User: The target is a bacterial YlxR family protein: MAKARRTPVRTCVACRQEAGKGELIRLVRTRDGAVTLDRTGRASGRGAYVHADGACLEVARKKRSIERALRAGMPPELWSEIGA

The starting antibody Fv, with heavy (HC) and light (LC) chains each numbered sequentially: VH: EVQLQESGPSLVKPSQTLSLTCSVTGDSKRIARWSWIRKFPGNKLEYMGYIFENTLRNYHPSLKSRISITRDTSKNQHYLQLSSVTTEDTATYYCANNQGDYWGEGTLVTVSA VL: DIVLTQSPATLSVTPGDSVSLSCRASQSVGSQLHWYQQKSHESPRLLIKYASQRLSGIPSRFSGSGSGTDFTLSINSVETEDFGMYFCQQRYTTPGTFGGGTKLEIK

The predicted pose of the binder on its target:
Amino acid sequence: MAKARRTPVRTCVACRQEAGKGELIRLVRTRDGAVTLDRTGRASGRGAYVHADGACLEVARKKRSIERALRAGMPPELWSEIGA
Amino acid sequence: EVQLQESGPSLVKPSQTLSLTCSVTGDSKRIARWSWIRKFPGNKLEYMGYIFENTLRNYHPSLKSRISITRDTSKNQHYLQLSSVTTEDTATYYCANNQGDYWGEGTLVTVSA
Amino acid sequence: DIVLTQSPATLSVTPGDSVSLSCRASQSVGSQLHWYQQKSHESPRLLIKYASQRLSGIPSRFSGSGSGTDFTLSINSVETEDFGMYFCQQRYTTPGTFGGGTKLEIK
Repeated sequence: MAKARRTPVRTCVACRQEAGKGELIRLVRTRDGAVTLDRTGRASGRGAYVHADGACLEVARKKRSIERALRAGMPPELWSEIGA
Repeated sequence: EVQLQESGPSLVKPSQTLSLTCSVTGDSKRIARWSWIRKFPGNKLEYMGYIFENTLRNYHPSLKSRISITRDTSKNQHYLQLSSVTTEDTATYYCANNQGDYWGEGTLVTVSA
Repeated sequence: DIVLTQSPATLSVTPGDSVSLSCRASQSVGSQLHWYQQKSHESPRLLIKYASQRLSGIPSRFSGSGSGTDFTLSINSVETEDFGMYFCQQRYTTPGTFGGGTKLEIK
């Protein structure tokens, strides 16, 4: 029988719960210090992961969880791009 | 200025699969979530689900066994498939960005024998 | 699922009247409550996002307020173009849900 591929787990920066990597949005800081949405899951750089629901996104915004994890600011338009 | 347009059949028979296409034009590079919504007779709206980019999907639990939302980023299109339809699936189907800024014109789909 | 209960179901008014439409959530949605207008034969139009943020191009006679579970859309001095359906929506908790709507109609 075929062995199931293990899904990497990551921790949501807002709720602090582990989830499969494919269940979370990844934000990445690029070499020039900018924070962008990792649309492929393969972008180089430090990543922060958050659930896509409005509750986790609200916590992340209020507590600046992404900014602390990436040591960089979130562009306002990026919040709109990922918003629930 | 983003424009969305639904396309697909207006009549589907019970037990068949309803397949719709949403075509997106204009500057959509900052839109990552694409959703499908339907409006039943009697003015009731139902949020069916979304796709984030072309991978992460979220569906209304009542539809989870019958729904598939997919996306082709090269064509800037996303798709709805709803299997095993009944007359209760008769509705106007809309595509939209998930934040609701942009909506298609809607397409009436009638499920009838 | 979060249930959004809109009241009244129908509101009959004369142009010039000021009205308030209610949306009550079955559990807190913070400020993540959005308001849409839908006129006959048109697609929904987003009016207010995040309870109180009016979109560009929406007349100032529309305003939203509330947080948690109780939300209000106010229309000061209703104009003839305002008649139609109004829906609230939350996307705070999956699945996103809509309220049942309020029909604003001419008396």

All structures and outcomes here are predictions, with no measurements behind them.

Explain briefly how HC L56M/LC Y92F changes binding.

Model: It is predicted to erode binding. In CDR-H2, M56 keeps leucine's contact with target E23 but loses L24. In CDR-L3, F92 retains the backbone hydrogen bonds to target G54 and A55 but no longer rests against G54. LC Q32 also loses its hydrogen bond to target E58. Either mutation could be responsible.

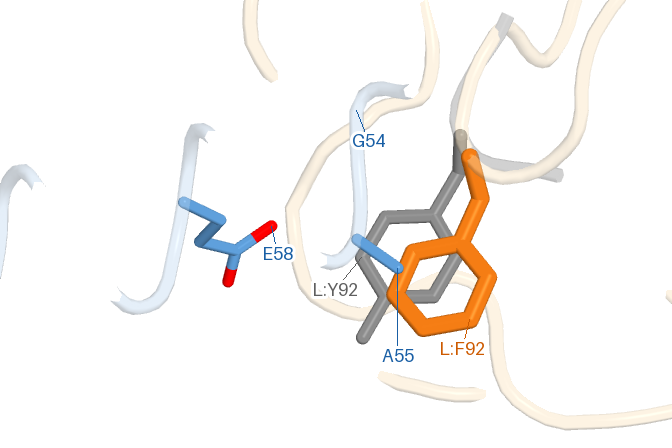
LC Y92F near target G54, A55 and E58, with the old side chain gray, the new one orange and target residues blue. In every panel, a dashed line is a polar contact in that particular model; the description keeps to bonds found in a majority of the models.

User: Is HC R33F likely to hurt the interaction?

Model: Yes, it likely hurts a great deal. This CDR-H1 arginine hydrogen-bonds to the backbone of target A52, I82 and G83. Phenylalanine makes nonpolar contact with target I25, A52 and I82, but its ring cannot donate those bonds, which probably explains the loss.

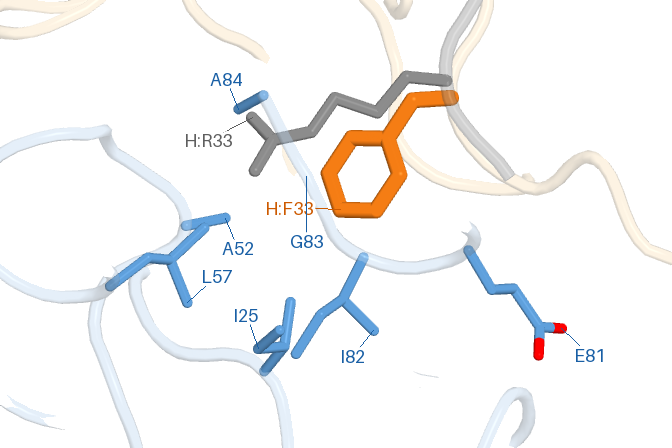
HC R33F among target I25, A52, I82 and G83.

User: Does HC Y50V do anything to binding at all?

Model: Yes, predicted binding weakens sharply. The CDR-H2 tyrosine only grazes target A52, valine makes no lasting contact, and HC R30 loses target E77. Such small changes hardly explain the drop; the ring may support the surrounding binder loops.

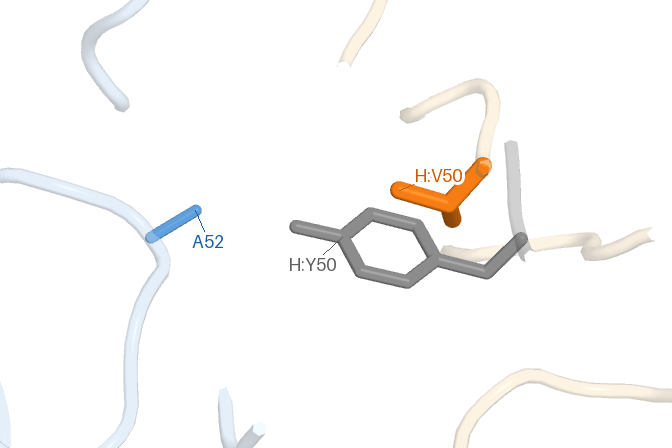
HC Y50V beside target A52.

User: How does HC F52H change binding?

Model: It severely erodes predicted binding. This CDR-H2 phenylalanine covers a hydrophobic patch formed by target I25, L37 and I82. Histidine reaches only I25 and is probably too polar for the site. HC R33 also loses its hold on target G83 and A84.

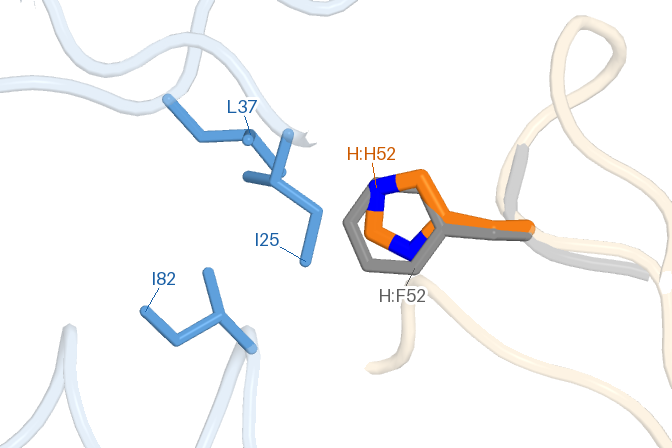
HC F52H facing target I25, L37 and I82.

User: Would HC Y50L/Q99Y hurt the interaction?

Model: Yes, the predicted loss is large. Like valine, L50 has no steady contact with the target. In CDR-H3, Y99 trades glutamine's hydrogen bond to the target S80 backbone for contact with A84, while HC R33 stops leaning on target A52 and A84. Removing the ring at 50 may be enough, so Q99Y cannot be judged separately.

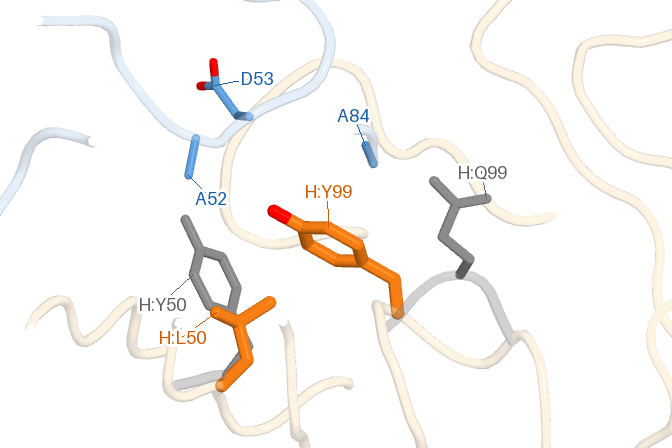
HC Y50L/Q99Y near target A52, D53 and A84, with the old binder laid onto the new pose.

User: Does HC N98R affect binding?

Model: Yes, it weakens it in the predictions. The CDR-H3 asparagine only brushes target A84, whereas arginine hydrogen-bonds to that residue's backbone. However, HC R30, R33 and F52 lose contact with target E77, A84 and I82, respectively. The longer side chain seems to gain its bond at its neighbors' expense.

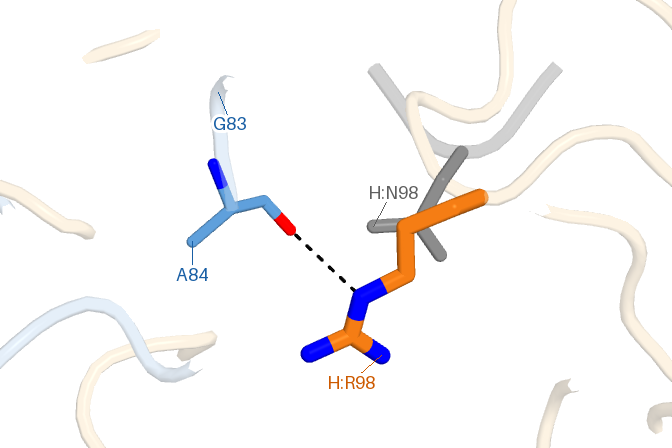
HC N98R beside target G83 and A84.

User: What does HC Y50W/LC R91L do to binding?

Model: It lowers predicted binding. W50 sits more firmly against target A52 than tyrosine does. In CDR-L3, L91 still touches target A84 and gains a backbone hydrogen bond with G54, but gives up arginine's bond to the A84 backbone. That polar loss may matter, though the mutations' effects cannot be separated.

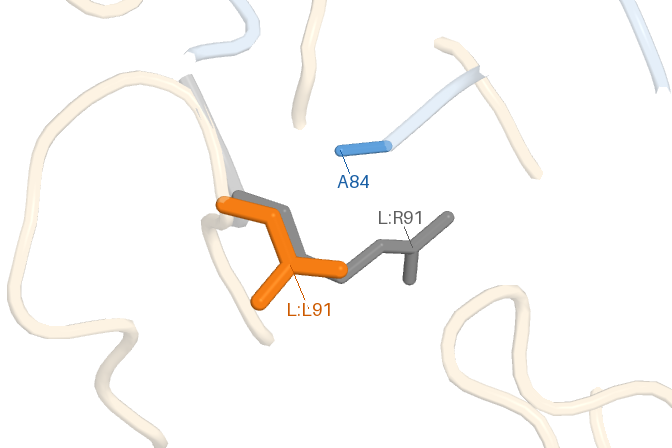
LC R91L beside target A84.

User: Is HC R33K/F52D likely to hurt?

Model: Yes, predicted binding is far worse, and the complex is too uncertain for its contacts to be read. Lysine keeps the charge but lacks arginine's broad hydrogen-bonding group, while aspartate would put a charge against target I25, L37 and I82. Both are plausible causes.

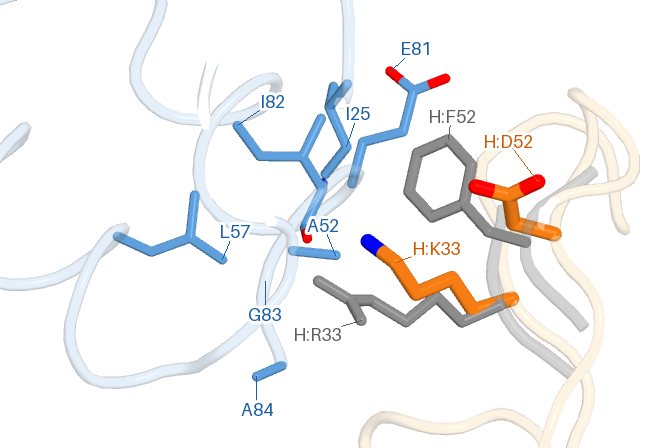
HC R33K/F52D laid onto the earlier design's pose, near target I25, A52, I82 and G83.

User: Does LC G96Y make any difference?

Model: Yes, it strengthens predicted binding, and this candidate becomes the incumbent. The CDR-L3 glycine makes no stable contact, while tyrosine lies against target D53 and hydrogen-bonds to it. A ring tipped with a hydroxyl seems well suited to reaching this acidic loop residue. LC S31 also gains hydrogen bonds to target E58, although some contacts with G54 and L24 fade.

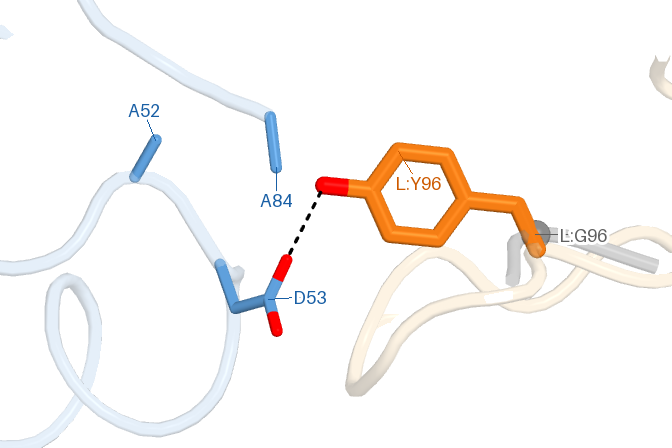
LC G96Y near target A52, D53 and A84.

User: With LC G96Y carried forward, how does HC L56T change binding?

Model: It erodes predicted binding heavily. The incumbent's leucine touches target E23; threonine touches G22, E23 and L24 and hydrogen-bonds to the L24 backbone. Elsewhere, HC R33 loses target A84, HC Q99 loses G83, and LC S31 loses its backbone bond to E58. The shorter side chain may shift the binder away from those contacts, so a richer local fit can mislead.

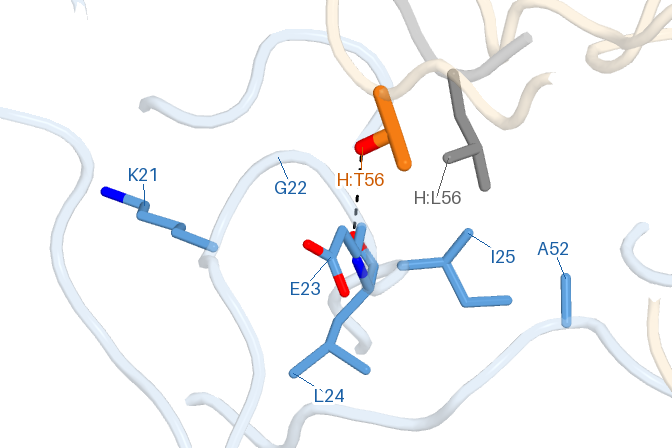
HC L56T beside target G22, E23 and L24.

User: Would HC R33F/LC S31H harm the interaction?

Model: Yes, it is expected to bind less well than the incumbent. F33 again exchanges hydrogen bonds to the target backbone for nonpolar contact around I25, A52 and I82. In CDR-L1, H31 keeps the backbone bond to target E58 but loses serine's side-chain bond. The drop is smaller than with R33F alone, but the incumbent has changed, so S31H cannot be credited.

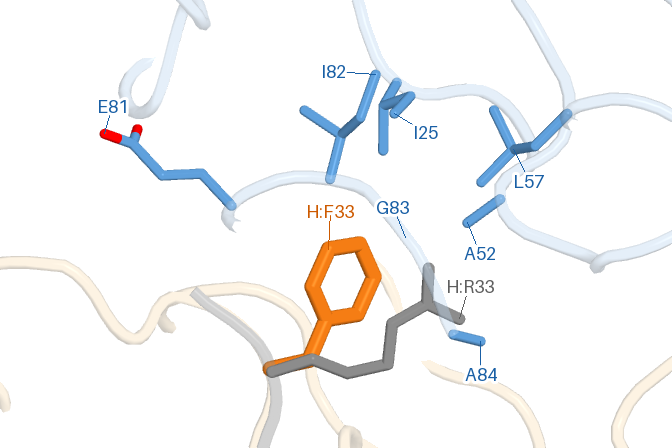
HC R33F among target I25, A52, I82 and G83.

User: Does LC Q32W do anything to binding?

Model: Yes, it is predicted to weaken it. The CDR-L1 glutamine now touches only target G54. Tryptophan spreads over G54, L57, E58 and A84 and hydrogen-bonds to E58. Yet HC R33 no longer rests on target A52, HC Q99 leaves G83, and LC S31 loses its backbone bond to E58. The double ring may be too bulky to fit without disturbing its surroundings.

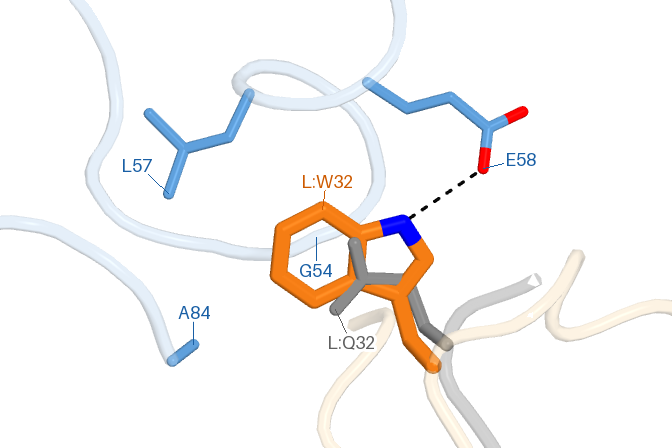
LC Q32W against target G54, L57, E58 and A84.

User: Explain how HC F52I/LC T94S changes binding.

Model: It boosts predicted binding, making this candidate the incumbent. HC I52 stays hydrophobic but only skims target I25, L37 and A52, a lighter fit than phenylalanine's. In CDR-L3, threonine hardly reaches target D53, whereas serine hydrogen-bonds to it through both backbone and side chain. HC T55 and L56 also gain contact with target T40 and L24. The D53 bonds are a plausible source of the gain, but neither mutation is tested alone.

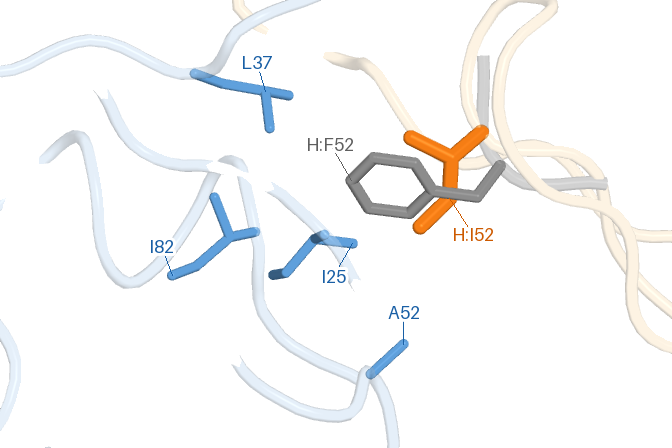
HC F52I near target I25, L37, A52 and I82.

User: Keeping those mutations, is HC N58R likely to hurt?

Model: No, the predicted interaction stays about the same, and the incumbent stands. This CDR-H2 asparagine has no consistent target contact, and arginine only brushes target E23. The opposite charges form no salt bridge, probably leaving little to gain.

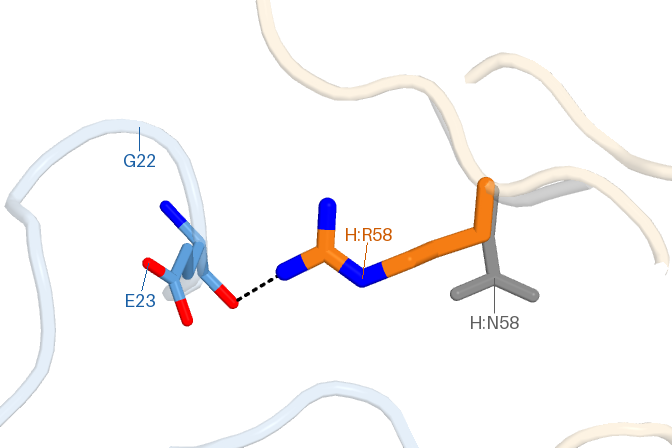
HC N58R near target G22 and E23.

User: Does LC Q32F affect binding at all?

Model: Yes, predicted binding strengthens, and this candidate takes over as the incumbent. Phenylalanine extends glutamine's contact with target G54 to E58 and A84. HC Y50 gains a hydrogen bond to target D53, and the HC I31 backbone gains one to R39, though LC R91 loses its bond to A84. Given the tryptophan result, a single ring seems the better size for this spot beside the target's helix.

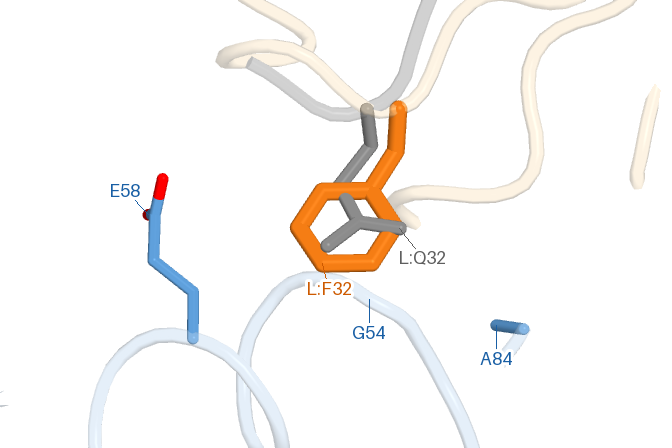
LC Q32F against target G54, E58 and A84.

User: With LC Q32F in place, what does HC I31W/T55N do?

Model: It reduces predicted binding. In CDR-H1, W31 loses isoleucine's backbone hydrogen bond to target R39 and finds no replacement. In CDR-H2, N55 swaps threonine's contact with target T40 for a bond to the R39 backbone. The fit against this target loop probably suffers overall, though either mutation could be the cause.

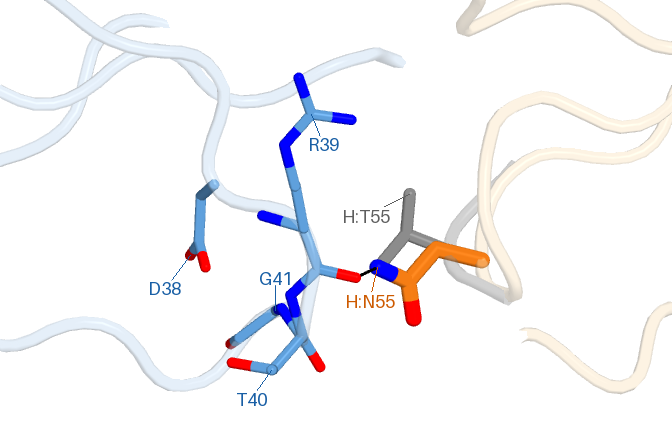
HC T55N beside the target loop of D38, R39, T40 and G41.

User: Is LC R91N likely to harm the interaction?

Model: Yes, the predictions show a loss. Asparagine keeps the backbone bond with target G54 but lacks arginine's contact with A84. The HC K29 and I31 backbones also lose their bonds to target R39, and HC Y50 loses its bond to D53. Arginine's reach or charge may steady the pose, which also fits the earlier leucine candidate.

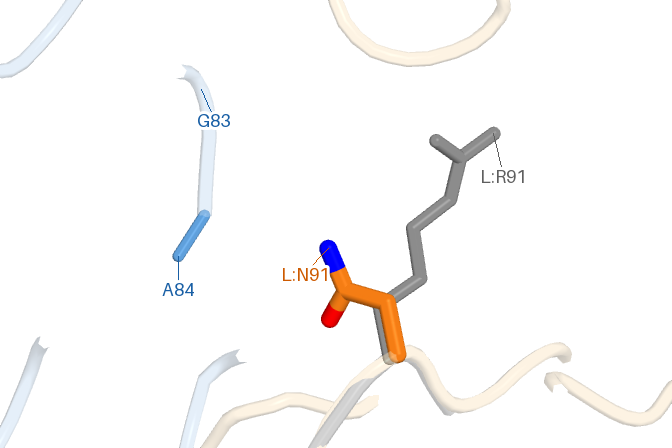
LC R91N near target G83 and A84.

User: Does HC Y50S/E53R change binding?

Model: Yes, computed binding is weaker. S50 gives up tyrosine's contact with target A52 and its hydrogen bond to D53. In CDR-H2, E53 forms a salt bridge with target R39; arginine instead touches L37 and pairs with E81, but brings a positive charge close to R39. The HC K29 and I31 backbone bonds to R39 disappear too. Both the missing ring and charge repulsion may contribute.

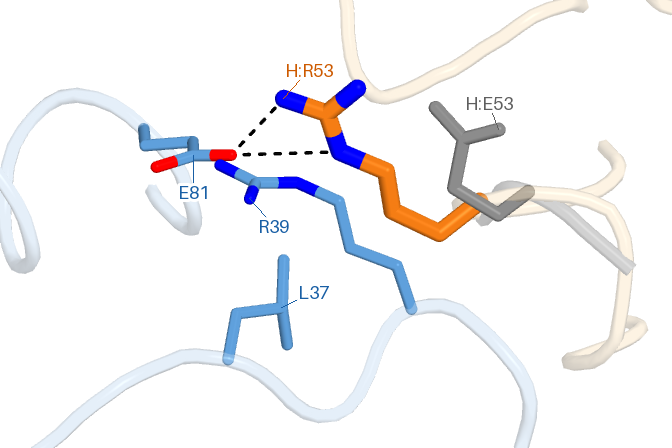
HC E53R among target L37, R39 and E81.

User: Which design is best overall, and what does this target want?

Model: The best carries HC F52I and LC Q32F/T94S/G96Y. It is predicted to bind far better than the start, with a confidently modelled interface.

Its sequence is: VH: EVQLQESGPSLVKPSQTLSLTCSVTGDSKRIARWSWIRKFPGNKLEYMGYIIENTLRNYHPSLKSRISITRDTSKNQHYLQLSSVTTEDTATYYCANNQGDYWGEGTLVTVSA VL: DIVLTQSPATLSVTPGDSVSLSCRASQSVGSFLHWYQQKSHESPRLLIKYASQRLSGIPSRFSGSGSGTDFTLSINSVETEDFGMYFCQQRYTSPYTFGGGTKLEIK

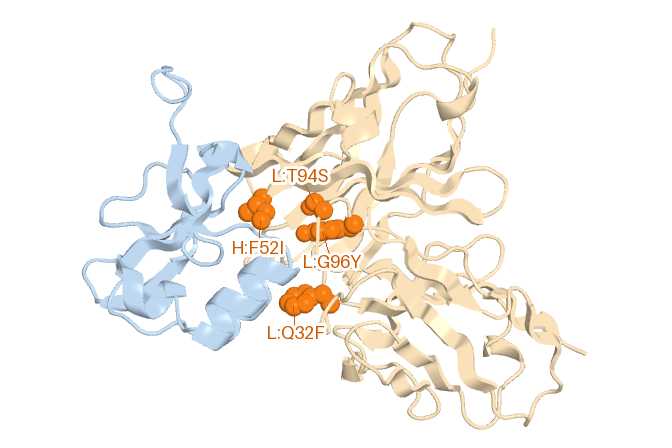
The final complex, with the target pale blue, the binder pale orange and the changed side chains as orange spheres.

The predictions favor hydrogen-bond donors for the target's exposed backbone, above all HC R33, which reaches target A52, I82 and G83. Around target D53 they favor hydroxyl groups: LC Y96, HC Y50 and, less certainly, LC S94. Near target G54 and A84 they favor phenylalanine at LC 32 and arginine at LC 91, with LC Y92 bonding to the G54 and A55 backbone. The area around target I25 suits hydrophobic residues at HC 52 and 56, and target R39 suits the acidic HC E53.

They disfavor replacing HC R33 or Y50, polar side chains at HC 52, threonine at HC 56, arginine at HC 98, tryptophan at LC 32 and, tentatively, a positive charge beside target R39. Extra contacts at one position can leave predicted binding weaker when the rest of the interface loosens.